Editing a minibinder against MazF

The target is the transcriptional modulator of MazE/toxin MazF.

Target sequence: MLNSQNKARCFRIGEIYLMKFNGRAHEQQGWRPGLVFQNNTGNQYSPNIIALPLTSSLKKRSQPTHVFIPANDDTKLKKDSMVLCENPECISKDRIGSYITTLPDQYMSQVTIANLLATSSISFINPEELITTWEKSLVLNSVSF

Starting minibinder sequence: SIFDRLRELAREAQAGQTIEEKDGVMAKVKRAVAESKAVQENPAVKFVADNTYYLLRAVATHLKEQL

Predicted structure:
């Protein structure tokens, strides 16, 4: 192979890569799966990626900032995992390794909502308006006028 | 429609003043989604309804943390 860096260097939100996290004692350290949680303009132009760590330690599964991701044919993960949506990290692209999978939309929606809770950003959202927006997206995709 | 019902429940959740009132609304949300034929028959509707359940759970959790 003439170029060892020709693998997926175009990062997109929702992709899971092996990433080198800067953990301490009692934290995730070393190479762990991380979820790209940054808009695609940032993914293209920033030297850094906002990432959410995954863990196979299933402690505190009921914590609403944790999103459980089963290991199955849809997720393509080898082990049941949780996304720790309260622990965003800024990871240099130089610390991002192999592509693992792309998280299905149903889990990305859960991650998004869990992150809004973790940052308290949910307090700036009107739930009724968001439900209406989601309903309209179904109608617009069905009726293109 | 299921979305009209979910918007009603969102208003009820925000109007609740006790943990019991908010938990009661979440039980209603879970039941409304589970019993909806539109959700059962349409994956796109199910996707949005599931998102709404998680959204309202997060809203309720946030409001309980302020109590």

All structures here are computed, and every effect on binding is a judgment drawn from a predicted interface rather than a measurement.

The first mutant changes threonine 52 to valine in the binder's fourth helix, and the edit is expected to enhance affinity. Thr52 lies against the target's Ile131, while Val52 keeps that contact and also reaches Trp134. Valine has nearly the shape of threonine, with a methyl in place of the hydroxyl, which probably suits these nonpolar neighbors better. This mutant becomes the reference, the best design so far, on which new edits are made and against which they are judged.

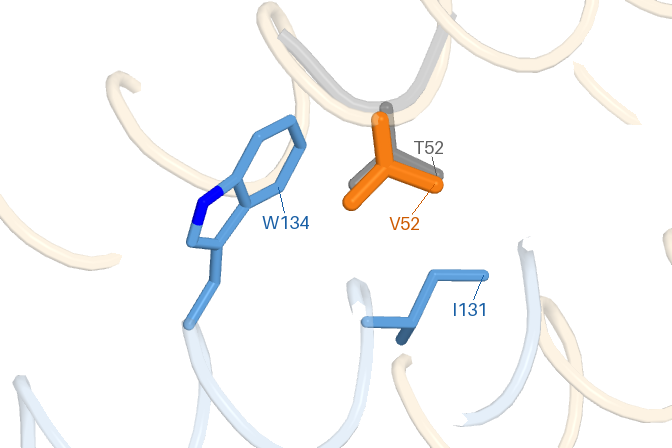
Threonine 52 to valine beside Ile131 and Trp134, with the old side chain in gray, the new one in orange and target residues in blue. Dashes in these pictures mark polar contacts in a single prediction; some don't hold up in repeat predictions, and the text doesn't count them.

Changing arginine 11 to methionine, in the first helix, makes the modelled interaction much weaker. In the reference, Arg11 rests against the target's Glu128 and forms a salt bridge with it. The mutant cannot be placed reliably on the target, so its contacts are unknown. Methionine is long and flexible like arginine but uncharged, which suggests that length alone is not enough here. The reference keeps Arg11.

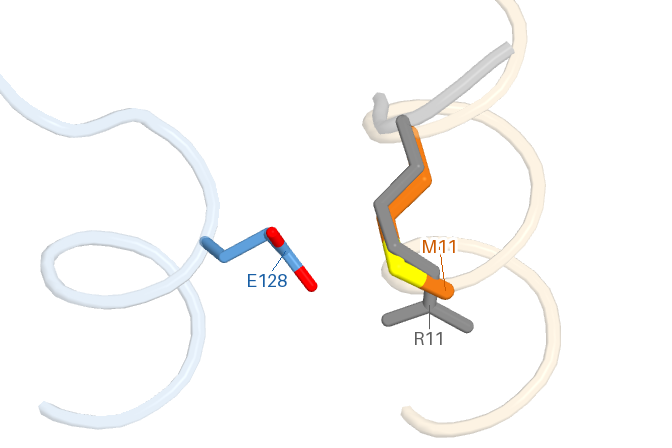
Arginine 11 to methionine near the target's Glu128, with the mutant laid onto the reference pose.

Valine 59 to proline is predicted to destabilize the complex severely. Val59, in the fourth helix, contacts the target's Ile122 and Pro127, whereas the mutant has no dependable binding position. Proline lacks the backbone amide hydrogen that a helix uses for hydrogen bonding, so it may distort the helix carrying much of the interface. The edit is dropped.

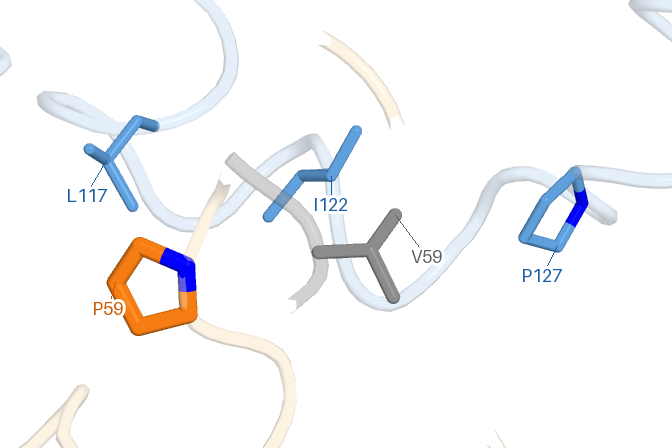
Valine 59 to proline, superimposed on the reference pose, with the target's Leu117, Ile122 and Pro127.

The next mutant combines glutamate 35 to aspartate with tyrosine 54 to aspartate, and the calculation strongly disfavors it. Glu35, in the second helix, has no lasting contact with the target, while Tyr54, in the fourth, lies against the target's Gln110 and Ile113. The prediction settles on no clear arrangement for the mutant. Trading a broad ring for a short, charged group beside an isoleucine is a plausible cause, but aspartate is also a poorer helix former at both positions, and the effects cannot be separated. Neither edit is kept.

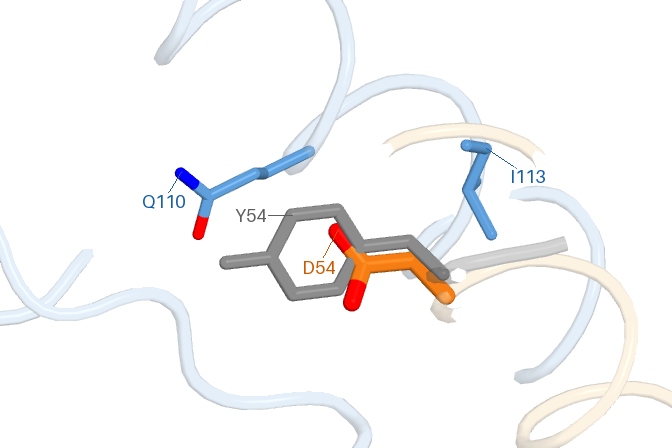
Tyrosine 54 to aspartate near the target's Gln110 and Ile113, with the mutant overlaid on the reference pose.

Arginine 7 to asparagine together with threonine 61 to isoleucine is expected to reduce affinity sharply. From the first helix, Arg7 leans on the target's Glu128 and Ile131, hydrogen bonds to Thr132 and forms a salt bridge with Glu135. Thr61, in the fourth helix, touches the target's Leu117. How the mutant would sit is uncertain. Short, neutral asparagine seems unlikely to replace all that arginine does, though a cost from the bulkier Ile61 cannot be excluded. The reference stays as it is.

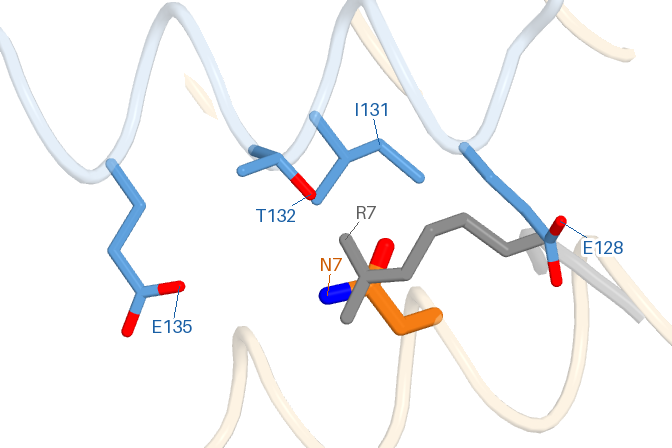
Arginine 7 to asparagine with the target's Glu128, Ile131, Thr132 and Glu135.

With alanine 44 to tyrosine and leucine 55 to glutamine, both in the fourth helix, the modelled interaction gets far weaker. Ala44 only grazes the target's Leu138, but Leu55 nestles against Pro127, Leu130 and Trp134. No trustworthy model of the mutant complex emerges. A polar amide may be poorly accommodated in that hydrophobic patch, and a tyrosine may crowd the space that alanine occupies. Either could account for the result, and both are discarded.

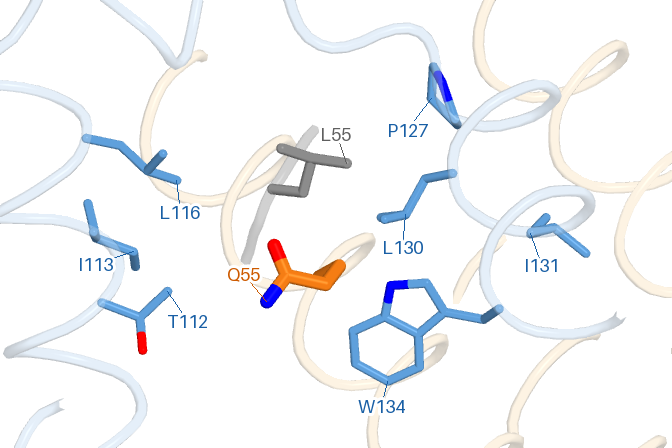
Leucine 55 to glutamine among target residues including Pro127, Leu130 and Trp134.

Pairing arginine 11 to valine with leucine 55 to glutamine is also heavily disfavored by the calculation. Valine cannot form the salt bridge to the target's Glu128, glutamine again brings a polar group to the patch around Leu130 and Trp134, and the binder's placement is unresolved. Since losing Arg11 is costly by itself in the methionine mutant, this pair says little about glutamine alone. Neither edit is carried forward.

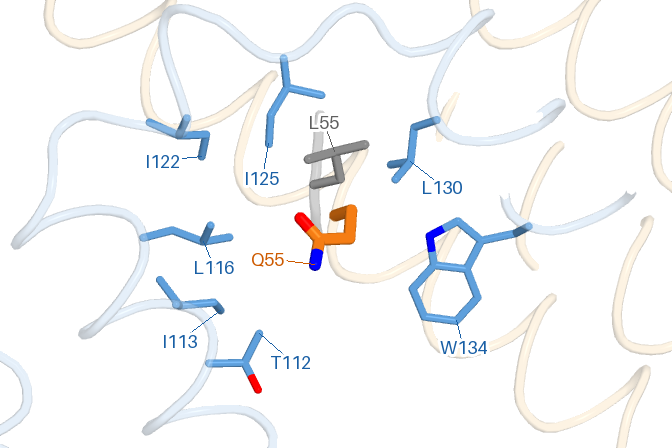
Leucine 55 to glutamine with nearby target residues, including Ile122, Ile125, Leu130 and Trp134.

On its own, arginine 11 to serine is expected to reduce affinity greatly. Ser11 hardly reaches the target's Glu128, and the salt bridge is gone. Elsewhere, the binder's His62 gains a contact with the target's Ser120, which evidently does not compensate. Methionine, valine and serine differ in size and polarity but all lack a positive charge, so a long, basic side chain is probably what matters here. Arg11 stays.

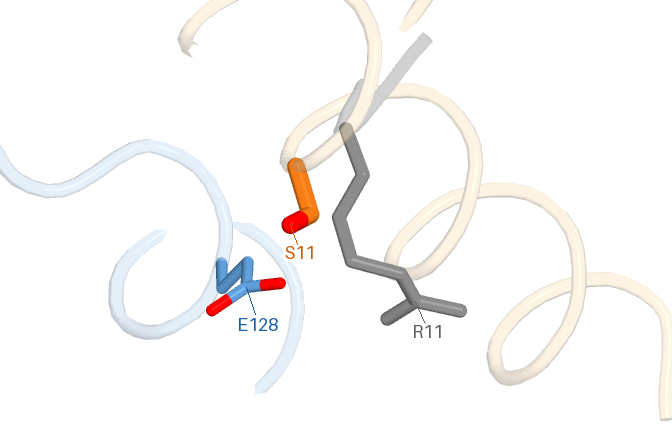
Arginine 11 to serine beside the target's Glu128.

Asparagine 51 to aspartate is predicted to destabilize the complex substantially. Asn51, in the fourth helix, hydrogen bonds to the target's Ser109 and rests on Trp134, while the mutant yields no convincing bound structure. Aspartate has almost the same shape, but its side chain cannot donate a hydrogen bond, and its charge is costly to shield from water. Either difference could matter next to a tryptophan ring. The reference retains asparagine.

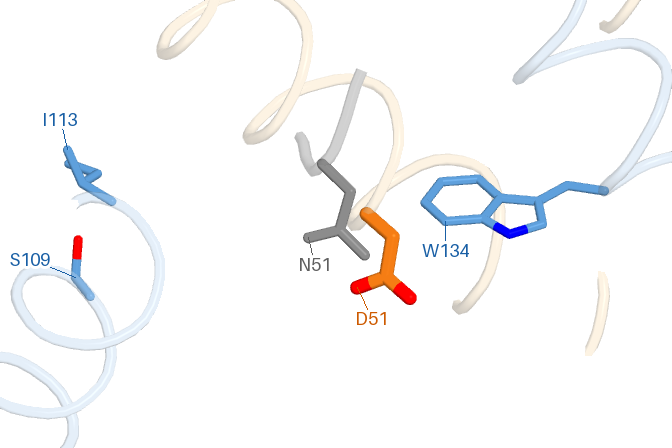
Asparagine 51 to aspartate with the target's Ser109, Ile113 and Trp134.

The calculation strongly disfavors phenylalanine 3 to glutamine. Near the start of the first helix, Phe3 spreads its ring over the target's Ile131, Glu135 and Leu138. With glutamine there, the binder's position is no longer well defined. A flexible, polar side chain probably cannot cover the isoleucine and leucine as a nonpolar ring does, and the edit is set aside.

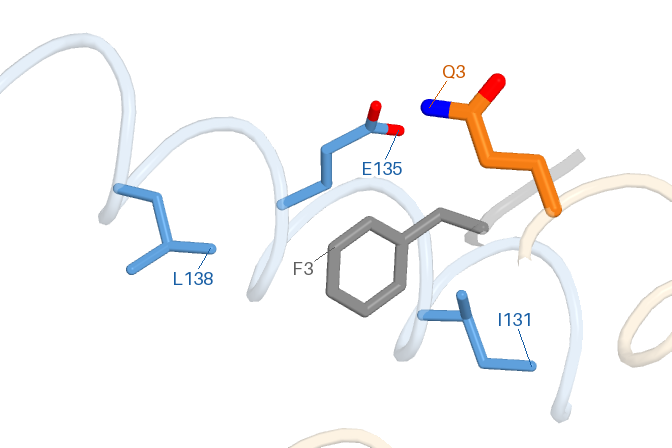
Phenylalanine 3 to glutamine, placed on the reference pose, near the target's Ile131, Glu135 and Leu138.

Leucine 55 to lysine leaves the modelled interaction much weaker. Leucine's contacts with the target's Pro127, Leu130 and Trp134 give way to a complex too uncertain to interpret. Lysine's charged tip would likely be buried there without a partner. As a single edit, this ties the loss to position 55, and it fits the results of both glutamine mutants. The reference is unchanged.

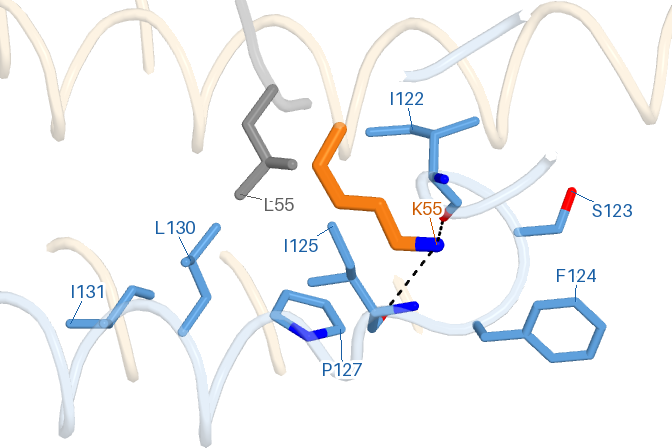
Leucine 55 to lysine among target residues including Ile122, Ile125, Pro127 and Leu130.

Alanine 13 to valine, in the first helix, is favored by the calculation. Neither residue makes a consistent contact with the target, so the interface does not explain the gain. The larger side chain might improve packing within the binder, but that is only a guess. This mutant, carrying Val13 and Val52, becomes the reference.

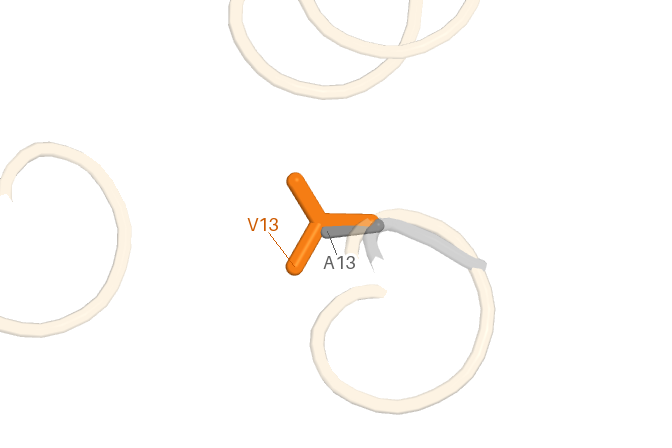
Alanine 13 to valine, with no target residue close enough to be drawn.

Glutamine 14 to serine is expected to reduce affinity by a wide margin. Gln14, in the first helix, lies against the target's Pro127, which the shorter serine only brushes. Reach appears to matter here, although serine's weaker preference for helices could contribute too. Gln14 is retained.

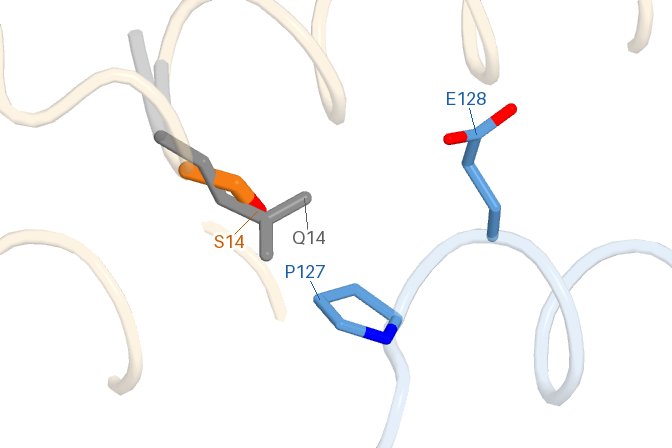
Glutamine 14 to serine near the target's Pro127 and Glu128.

Phenylalanine 3 to tyrosine is predicted to destabilize the complex considerably. Tyr3 still touches the target's Glu135 and Leu138 but no longer Ile131. In the binder's fourth helix, Phe47 loses contact with the target's Gln106, Val59 with Pro127 and Thr61 with Leu117, while His62 gains a hydrogen bond to Ser123. These distant changes suggest that accommodating one hydroxyl shifts the whole binder. Taken with the glutamine result, the site seems to prefer a wholly nonpolar side chain, and Phe3 stays.

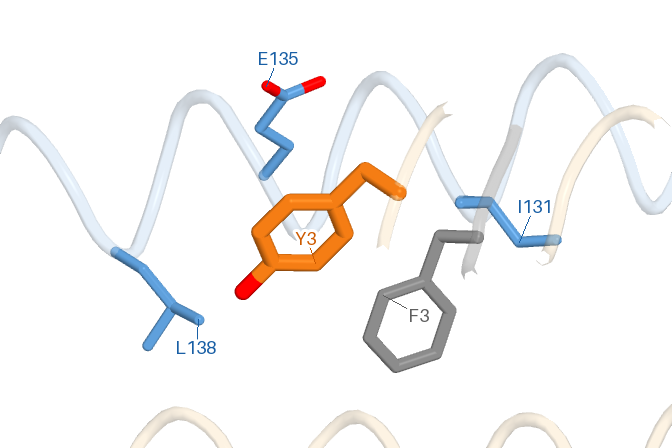
Phenylalanine 3 to tyrosine with the target's Ile131, Glu135 and Leu138.

With leucine 55 to valine, the modelled interaction gets weaker. Val55 keeps the target's Leu130 and Trp134 but exchanges Pro127 for Ile113, and the binder's Ala58 now touches the target's Ile122. The loss is milder than with lysine, plausibly because valine is still hydrophobic but fills the space less fully than leucine. The edit is not kept.

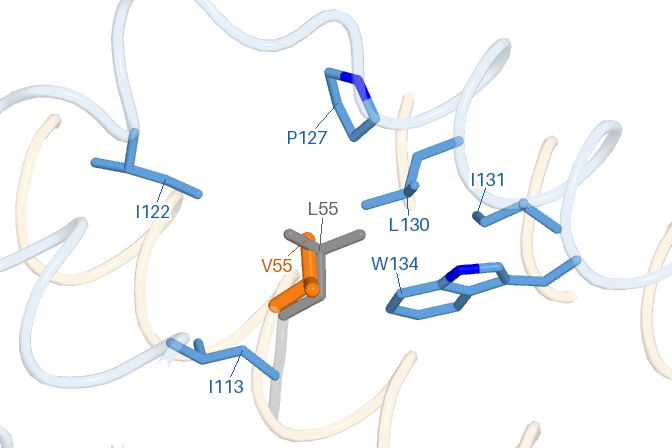
Leucine 55 to valine among target residues including Ile113, Pro127, Leu130 and Trp134.

Leucine 55 to phenylalanine combined with alanine 58 to methionine is expected to enhance affinity. Phe55 preserves leucine's contacts with the target's Pro127, Leu130 and Trp134 and adds Ile113, Ile122 and Ile125. One helical turn along, Ala58 touches only the target's Leu117, whereas Met58 also reaches Pro64 and Ile113. The larger nonpolar side chains probably fill this hydrophobic surface more completely, though neither is tested alone and the credit belongs to the pair. Both edits enter the reference.

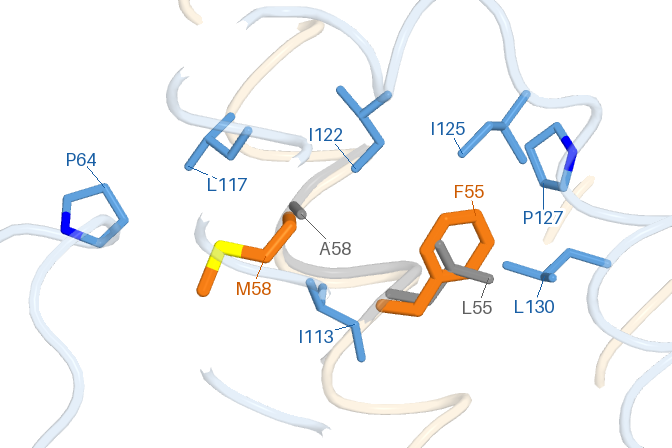
Leucine 55 to phenylalanine and alanine 58 to methionine, with target residues including Pro64, Ile113, Leu117, Ile122 and Ile125.

That reference is the best design overall. It carries Val13, Val52, Phe55 and Met58, its interface is modelled with confidence, and it is predicted to bind far better than the starting design.

Final sequence: SIFDRLRELAREVQAGQTIEEKDGVMAKVKRAVAESKAVQENPAVKFVADNVYYFLRMVATHLKEQL

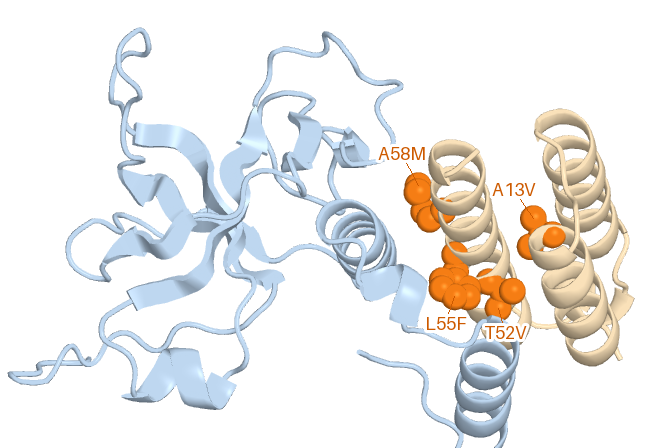
The final complex, with the target in pale blue, the binder in pale orange and the side chains that differ from the start as orange spheres.

Against this target, the predictions favor an unbroken fourth helix that lays nonpolar side chains across the target's Ile113, Leu117, Ile122, Pro127, Leu130, Ile131 and Trp134. On the binder, that means a large hydrophobic residue at 55, best as phenylalanine paired with Met58, and valines at 52 and 59. Beside them, the calculations prefer neutral Asn51 for the hydrogen bond to the target's Ser109 and, less certainly, the ring of Tyr54.

In the first helix, the predictions favor a nonpolar ring at 3, the reach of glutamine at 14 and, for reasons the contacts do not reveal, valine at 13. They also favor long, basic side chains facing the target's acidic residues: Arg11 against Glu128, although that salt bridge is absent from the final model, and probably Arg7 against Glu135. They disfavor polar groups at 3, negative charge at 51, a charged or smaller residue at 55, proline at 59, and giving up the arginine at 11 or shortening the side chain at 14.